# Mutating a minibinder against a Campylobacter DUF1018 protein

The target is a DUF1018 domain-containing protein from Campylobacter.

Target sequence: MTEKQAMLRRQLLSKIHTHKRYKELKASDAWETFLDCHFKICSSAKLSIKELYSCLDLLNGAINSVDEIDFKGREVIARDKKAISSAAQVDRIKELMKIIGWDELRLKKFVIKQLKIIADPFKMSVKNSSKLIYILGKIAKDKKA

Starting minibinder: SLRMAMENLTKAAIALVKRMDRNGDDSPRGNQLVRMVEALGEKINAARPSEAPALEREVDRLARMIDRHM

Folding the sequences together gives this model.
């Protein structure tokens, strides 16, 4: 999945989760039933981009049903399925790098050594990004002192 | 399997970075190997299961390059 497609997907999920009808369905414990009824799935996180558009059309009342399930699009999402760090987490990591005086290569080596994973430090999971921010924060505090 | 490929790559990468830190290695070759490790990791993460044997061989090749550097 391209970076452009990932941004689009995040925008679509944001539009769904801020929609009035979503909030009503969620408040009445009907959201998972809504997804099961229309998509045969219990989480919008598993929907393809095509299906996310259909989900918005359903919420907006532009359609009453979905014609077919996008199995190929779901396979792409499942393969790329990882909780990607937020823009706020990436900004925080970059801020801490400036305080510590590290370039990107040194950060990459630190992630390999400290977290024992191979990942782009700016595209890690939310969990791993939180760990990195915590550790970098401690290092930055020592340097300011 | 793709999991085995990533585990083997990770072991080699940890060894490389620990040795570079211990030796103060900031050489272009050592830094290039780090970038190659990350690129191969991305390739493995995007791969289909059918690609695993070829990627395991790529990991073995890179691991041997790392060993020769160290």

Every structure and every verdict on binding here comes from computation, and none from experiment.

## Alanine 47 to threonine

Mutating binder alanine 47 to threonine leaves the ranking about level with the starting design, our initial baseline. Neither side chain makes a lasting contact with the target from this loop. Elsewhere, binder Ala13 loses target Ile112 and Ile118, while binder Ile14 picks up Ile112 and binder Met20 meets target Lys109. The reshuffle brings no net gain, and Ala47 stays.

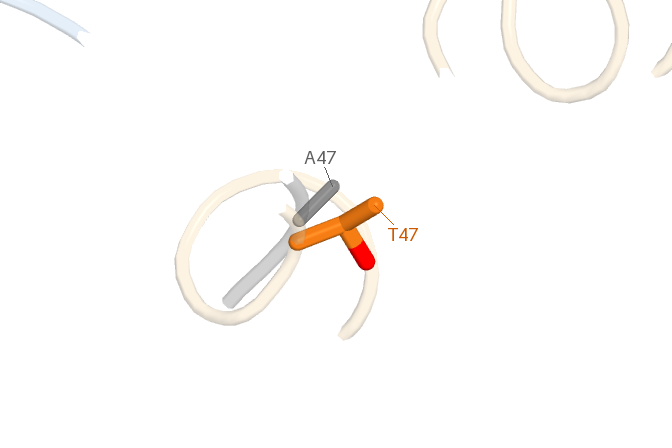
Binder alanine 47 to threonine, with the old side chain in gray overlaid on the new in orange; target residues, blue in the close-ups, are too distant to appear here. Throughout, dashed lines are the polar contacts of just the one model drawn; the text counts only contacts that most of the models share.

## Arginine 48 to threonine

The mutant taking binder arginine 48 to threonine scores on a par with the baseline. This loop position engages the target with neither residue, so removing the long, positive side chain apparently costs the interface nothing. The baseline is unchanged.

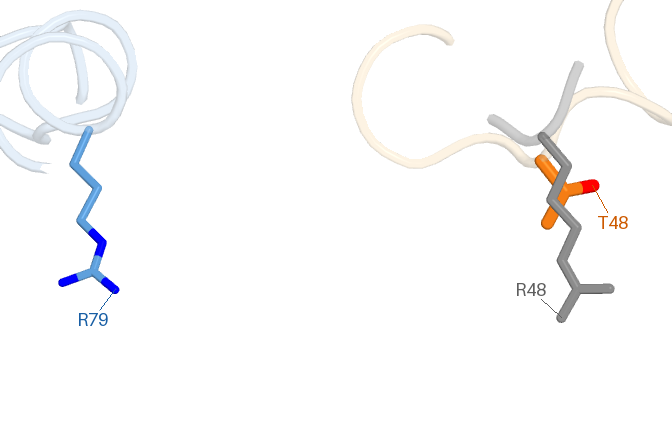
Binder arginine 48 to threonine, shown with target Arg79.

## Aspartate 21 to tyrosine

In the binder's first helix, changing aspartate 21 to tyrosine makes no real difference to the prediction. Asp21 forms a salt bridge with target Lys113, whereas the tyrosine lies against both Lys109 and Lys113, and binder Val17 and Lys18 lose their contact with Lys113. An aromatic ring can rest on a lysine's hydrocarbon stem, and that may roughly repay what is lost. Asp21 is retained.

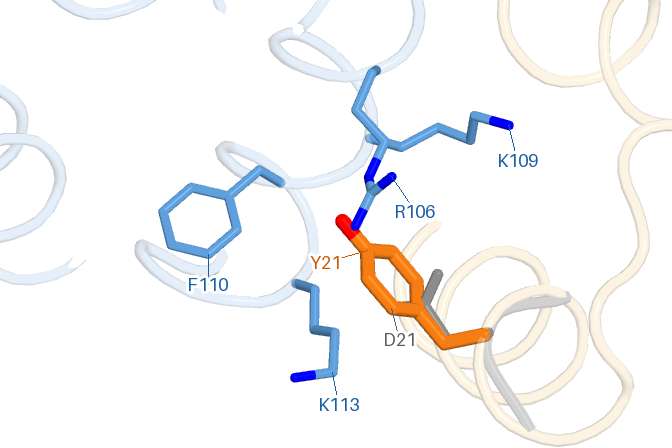
Binder aspartate 21 to tyrosine, old and new overlaid, with target Arg106, Lys109, Phe110 and Lys113.

## Arginine 48 to glutamate

Reversing a charge on the binder, arginine 48 to glutamate, ends in a near tie with the baseline. Glutamate finds no steady partner on the target, just as arginine finds none, which suggests that charge matters little at this loop position. The mutation is not carried forward.

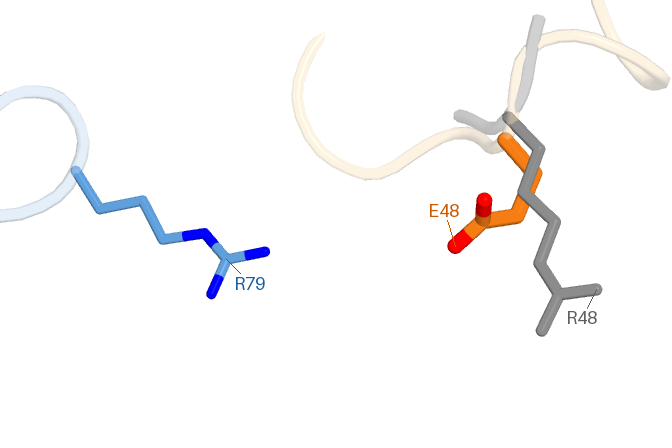
Binder arginine 48 to glutamate, shown with target Arg79.

## Valine 17 to leucine

Changing valine 17 to leucine in the binder's first helix gives a poorer predicted binder. Both side chains sit against Lys109, Ile112 and Lys113 on the target helix, but with leucine present, binder Ala13 loses target Ile112 and Ile118, and binder Lys18 comes off Lys113. The likely reading is that the longer side chain reaches no new partner and props its neighbours away from the surface. Val17 stays.

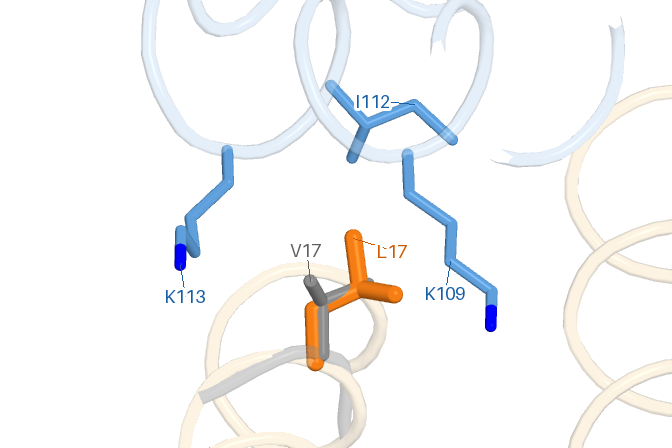
Binder valine 17 to leucine, superimposed beside target Lys109, Ile112 and Lys113.

## Arginine 35 to alanine

Trimming arginine 35 to alanine in the binder's second helix leaves the rank essentially where it is. The arginine only grazes target Leu105, and alanine gives up even that. Binder Met6 gains target Ile118, and binder Met20 gains Leu105 and Lys109; meanwhile binder Ala13 loses Ile112 and Ile118, and binder Lys18 no longer lies near target Lys116. These shifts may offset one another, and the baseline keeps Arg35.

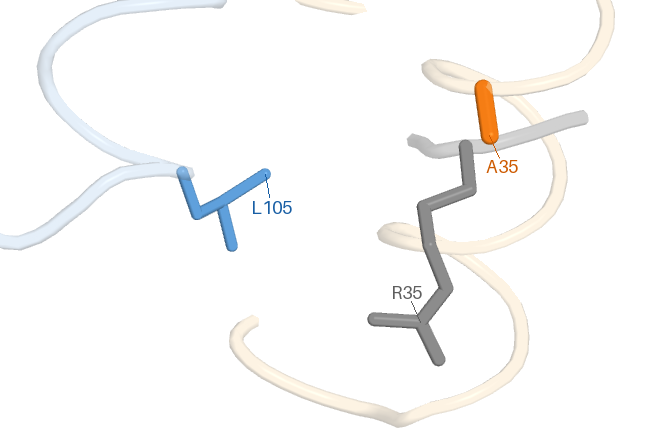
Binder arginine 35 to alanine, with target Leu105.

## Arginine 48 to glycine

Taking binder arginine 48 to glycine neither helps nor hurts appreciably in silico. Glycine removes the side chain and allows the loop more freedom, but there is no stable target contact here to lose. With threonine and glutamate also neutral, the position looks indifferent to its side chain, and Arg48 remains.

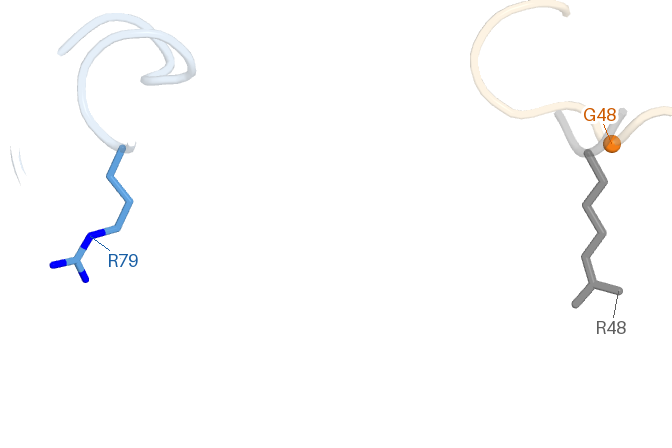
Binder arginine 48 to glycine, shown with target Arg79.

## Glutamate 38 to phenylalanine

The mutant with glutamate 38 to phenylalanine, in the binder's second helix, outperforms the baseline in silico. Glu38 leans on target Lys108 and forms a salt bridge with it. Phenylalanine gives up the bridge but still touches Lys108, and it extends to Ile112 on the target helix and to Ile118 and Ala119 in the following loop.

Covering this largely nonpolar patch is probably worth more than the ion pair. Binder Glu42 also ceases to sit near the like charge of target Asp120, which may help, while binder Lys18 loses contact with target Lys113. The Phe38 mutant becomes the baseline.

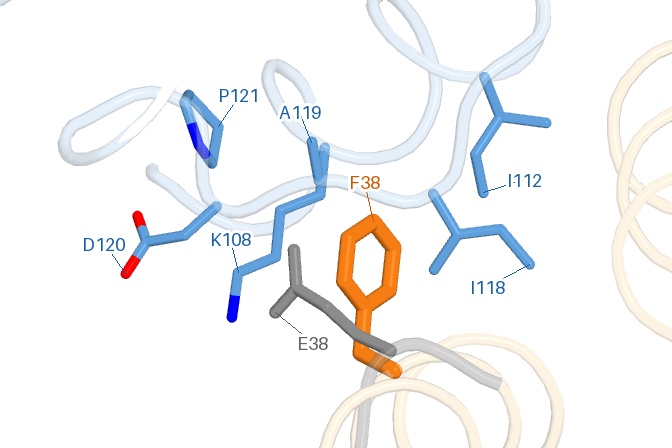
Binder glutamate 38 to phenylalanine, among target Lys108, Ile112, Ile118, Ala119, Asp120 and Pro121.

## Aspartate 21 to glutamate

Lengthening binder aspartate 21 to glutamate yields much the same ranking as the new baseline. The salt bridge from the first helix to target Lys113 survives, and the longer side chain adds some packing against that lysine. The extra contact seems to count for little, so Asp21 stays.

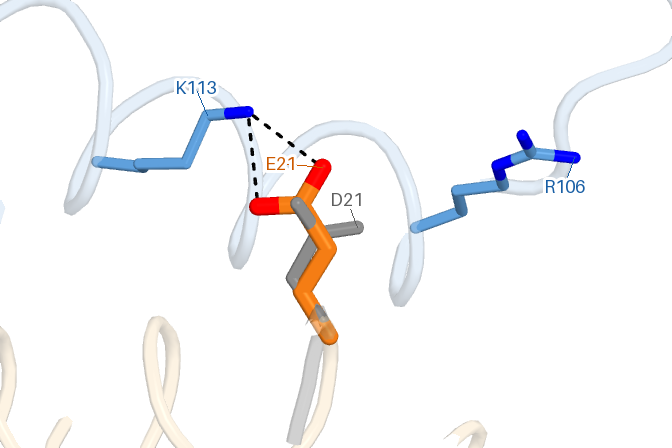
Binder aspartate 21 to glutamate, with target Arg106 and Lys113.

## Phenylalanine 38 to arginine

With binder phenylalanine 38 changed to arginine, the design comes out far behind in the prediction. Arginine still touches target Lys108 and makes a hydrogen bond to the backbone of Ala119, but the ring's packing against Ile112, Ile118 and Ala119 is gone, and a positive charge now sits beside that of Lys108. Binder Ala13 also loses Ile112, although binder Lys18 regains target Lys113. Lost nonpolar contact and charge repulsion plausibly outweigh the new hydrogen bond. Phe38 is kept.

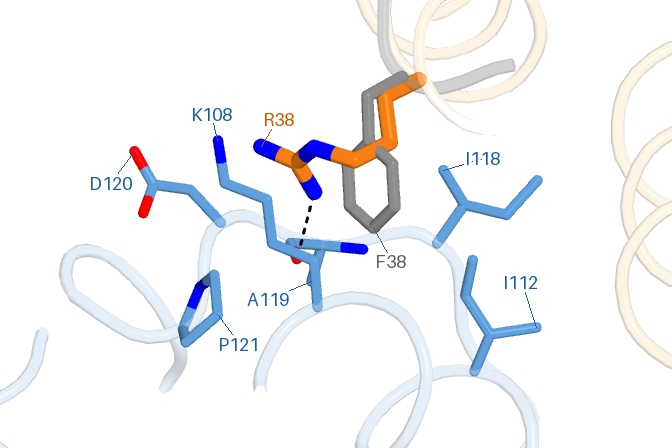
Binder phenylalanine 38 to arginine, among target Lys108, Ile112, Ile118, Ala119, Asp120 and Pro121.

## Alanine 13 to arginine

Mutating alanine 13 to arginine in the binder's first helix produces a design that scores far below the baseline. The alanine methyl tucks against target Ile112 and Ile118. The mutant cannot be placed on the target with confidence, so there are no reliable new contacts to interpret. Presumably a long, charged side chain cannot fit where a methyl meets these isoleucines, though size and charge are not separated by this mutation. Ala13 remains.

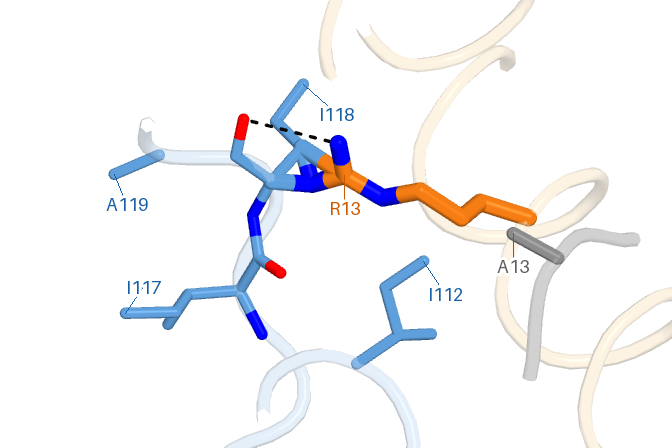
Binder alanine 13 to arginine, with target Ile112, Ile117, Ile118 and Ala119.

## Valine 17 to glutamine

Binder valine 17 to glutamine ranks lower than the baseline. In this background valine touches target Lys109 and Ile112; glutamine keeps both and adds Lys113, so its list of partners does not explain the drop. Binder Glu42 returns to the vicinity of target Asp120, while binder Lys18 leaves that of target Lys116.

Placing an amide against Ile112 may be unfavorable, but polarity cannot be the whole story, because leucine also falls behind. Both replacements are longer than valine and lack its beta branch, which points to a preference for its compact shape. Val17 again stays.

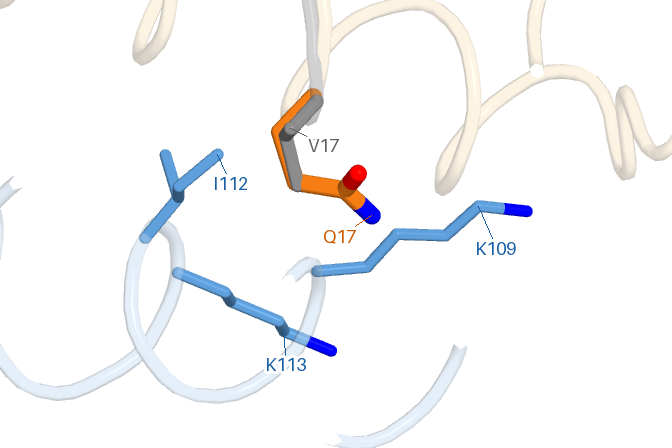
Binder valine 17 to glutamine, superimposed beside target Lys109, Ile112 and Lys113.

## Phenylalanine 38 to tyrosine

Changing binder phenylalanine 38 to tyrosine gives a better predicted binder. The ring keeps its contacts with target Lys108, Ile112, Ile118 and Ala119, and the residue now also hydrogen bonds to the backbone of Lys108. Since the hydroxyl is the only chemical difference, that bond is the likely source of the gain. Arginine reaches the target backbone too, but tyrosine does so without sacrificing the packing or adding a charge. The Tyr38 mutant becomes the baseline.

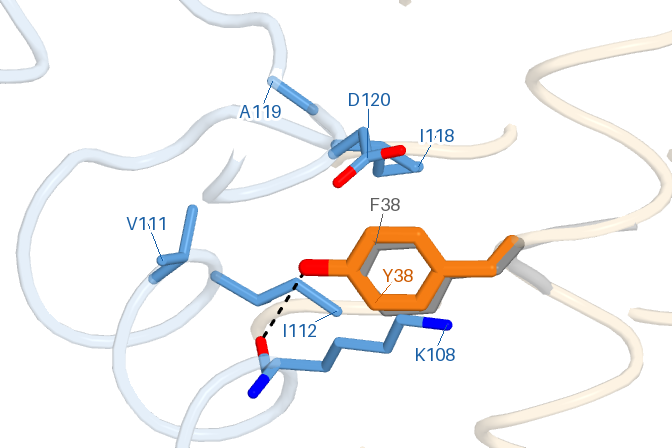
Binder phenylalanine 38 to tyrosine, among target Lys108, Val111, Ile112, Ile118, Ala119 and Asp120.

## Lysine 18 to arginine

Swapping lysine 18 to arginine in the binder's first helix hardly moves the prediction. Either residue puts a positive charge close to target Lys116, so any repulsion there presumably persists. The mutant says nothing about what a neutral or acidic residue would do, and Lys18 is retained.

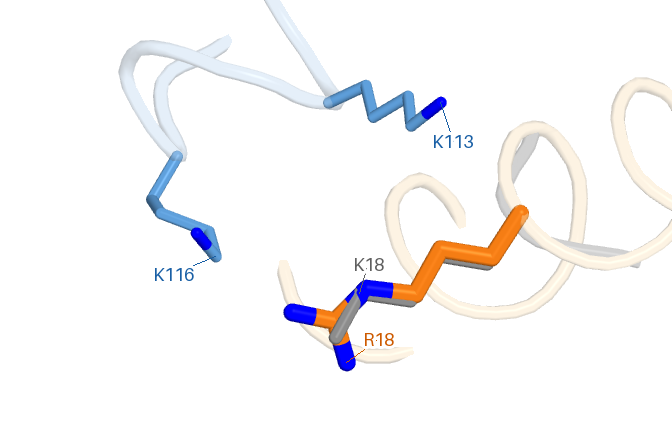
Binder lysine 18 to arginine, with target Lys113 and Lys116.

## Leucine 9 to valine

The mutant shortening leucine 9 to valine, early in the binder's first helix, underperforms in silico. Leucine rests against target Ile118, which valine only just reaches. Binder Ala13 loses Ile118 as well. New contacts appear from binder Thr10, Ile14 and Asp21 to target Ile118, Ile112 and Lys113, respectively, but they evidently do not compensate. This position seems to need the reach of leucine, the same residue that fares poorly at position 17, and Leu9 stays.

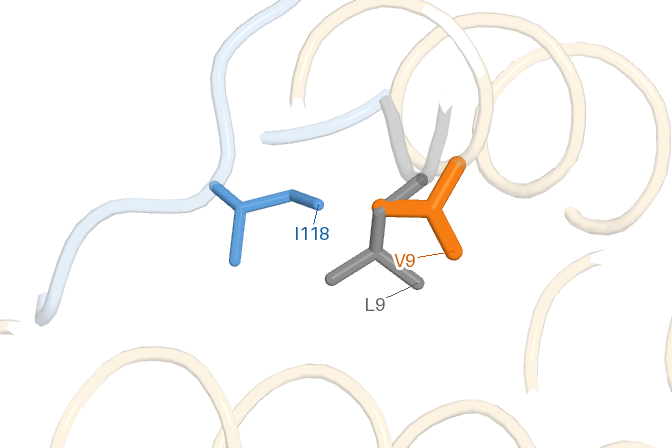
Binder leucine 9 to valine, with target Ile118.

## Arginine 22 to glutamate

Binder arginine 22 to glutamate ranks alongside the baseline. Neither residue holds a contact with the target from this late position in the first helix. Although the target site is rich in lysines, adding negative charge without a direct partner brings no evident benefit, and the mutation is dropped.

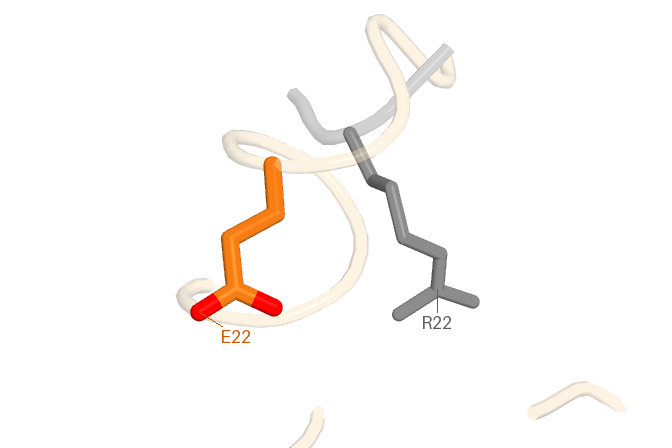
Binder arginine 22 to glutamate, with no target residue near enough to be drawn.

## Aspartate 26 to leucine

Changing aspartate 26 to leucine, in the loop between the binder's first and second helices, comes out roughly even in the prediction. The aspartate forms a salt bridge with target Lys109, whereas leucine merely brushes that lysine. The bridge appears dispensable, perhaps because water competes well for charges on a loop. The baseline keeps Asp26.

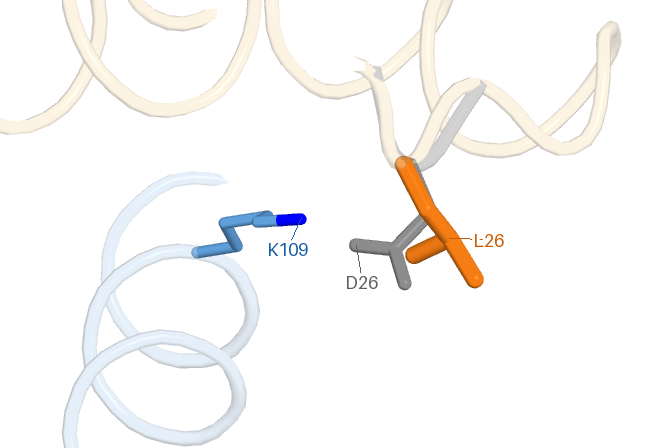
Binder aspartate 26 to leucine, with target Lys109.

## The final design: glutamate 38 to tyrosine

The best design differs from the start only by glutamate 38 to tyrosine, reached by way of phenylalanine. It ranks far higher than the starting design, and its interface is predicted with confidence.

Final sequence: SLRMAMENLTKAAIALVKRMDRNGDDSPRGNQLVRMVYALGEKINAARPSEAPALEREVDRLARMIDRHM

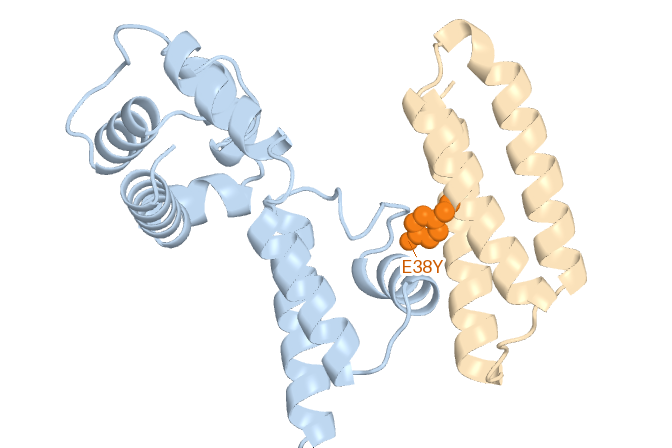
The whole final complex, with the target in pale blue, the binder in pale orange and the mutated side chain, binder Tyr38, as orange spheres.

## What this target wants from a binder

The predictions favor close nonpolar coverage of target Ile112 and Ile118, where a helix meets the following loop. At binder position 38 they favor an aromatic ring spanning those isoleucines, Lys108 and Ala119. Tyrosine is the best residue tried, probably because it adds a hydrogen bond to the target backbone.

On the binder's first helix, the preference is for hydrophobic side chains of particular sizes: Leu9 long enough to reach target Ile118, a small Ala13 against both isoleucines, and a compact Val17 against Lys109, Ile112 and Lys113. Binder Ile14, Asn31, Val34 and Val37 also line the modelled interface, but no mutant tests them.

Charged residues around this patch appear to matter less. The salt bridges from binder Asp21 and Asp26 can each be traded away with little change in predicted binding, and the mutations at binder positions 18, 22, 35, 47 and 48 are about neutral. What the predictions disfavor is disturbing the nonpolar patch: shortening binder Leu9, lengthening Val17 and, above all, placing arginine at position 13 or 38.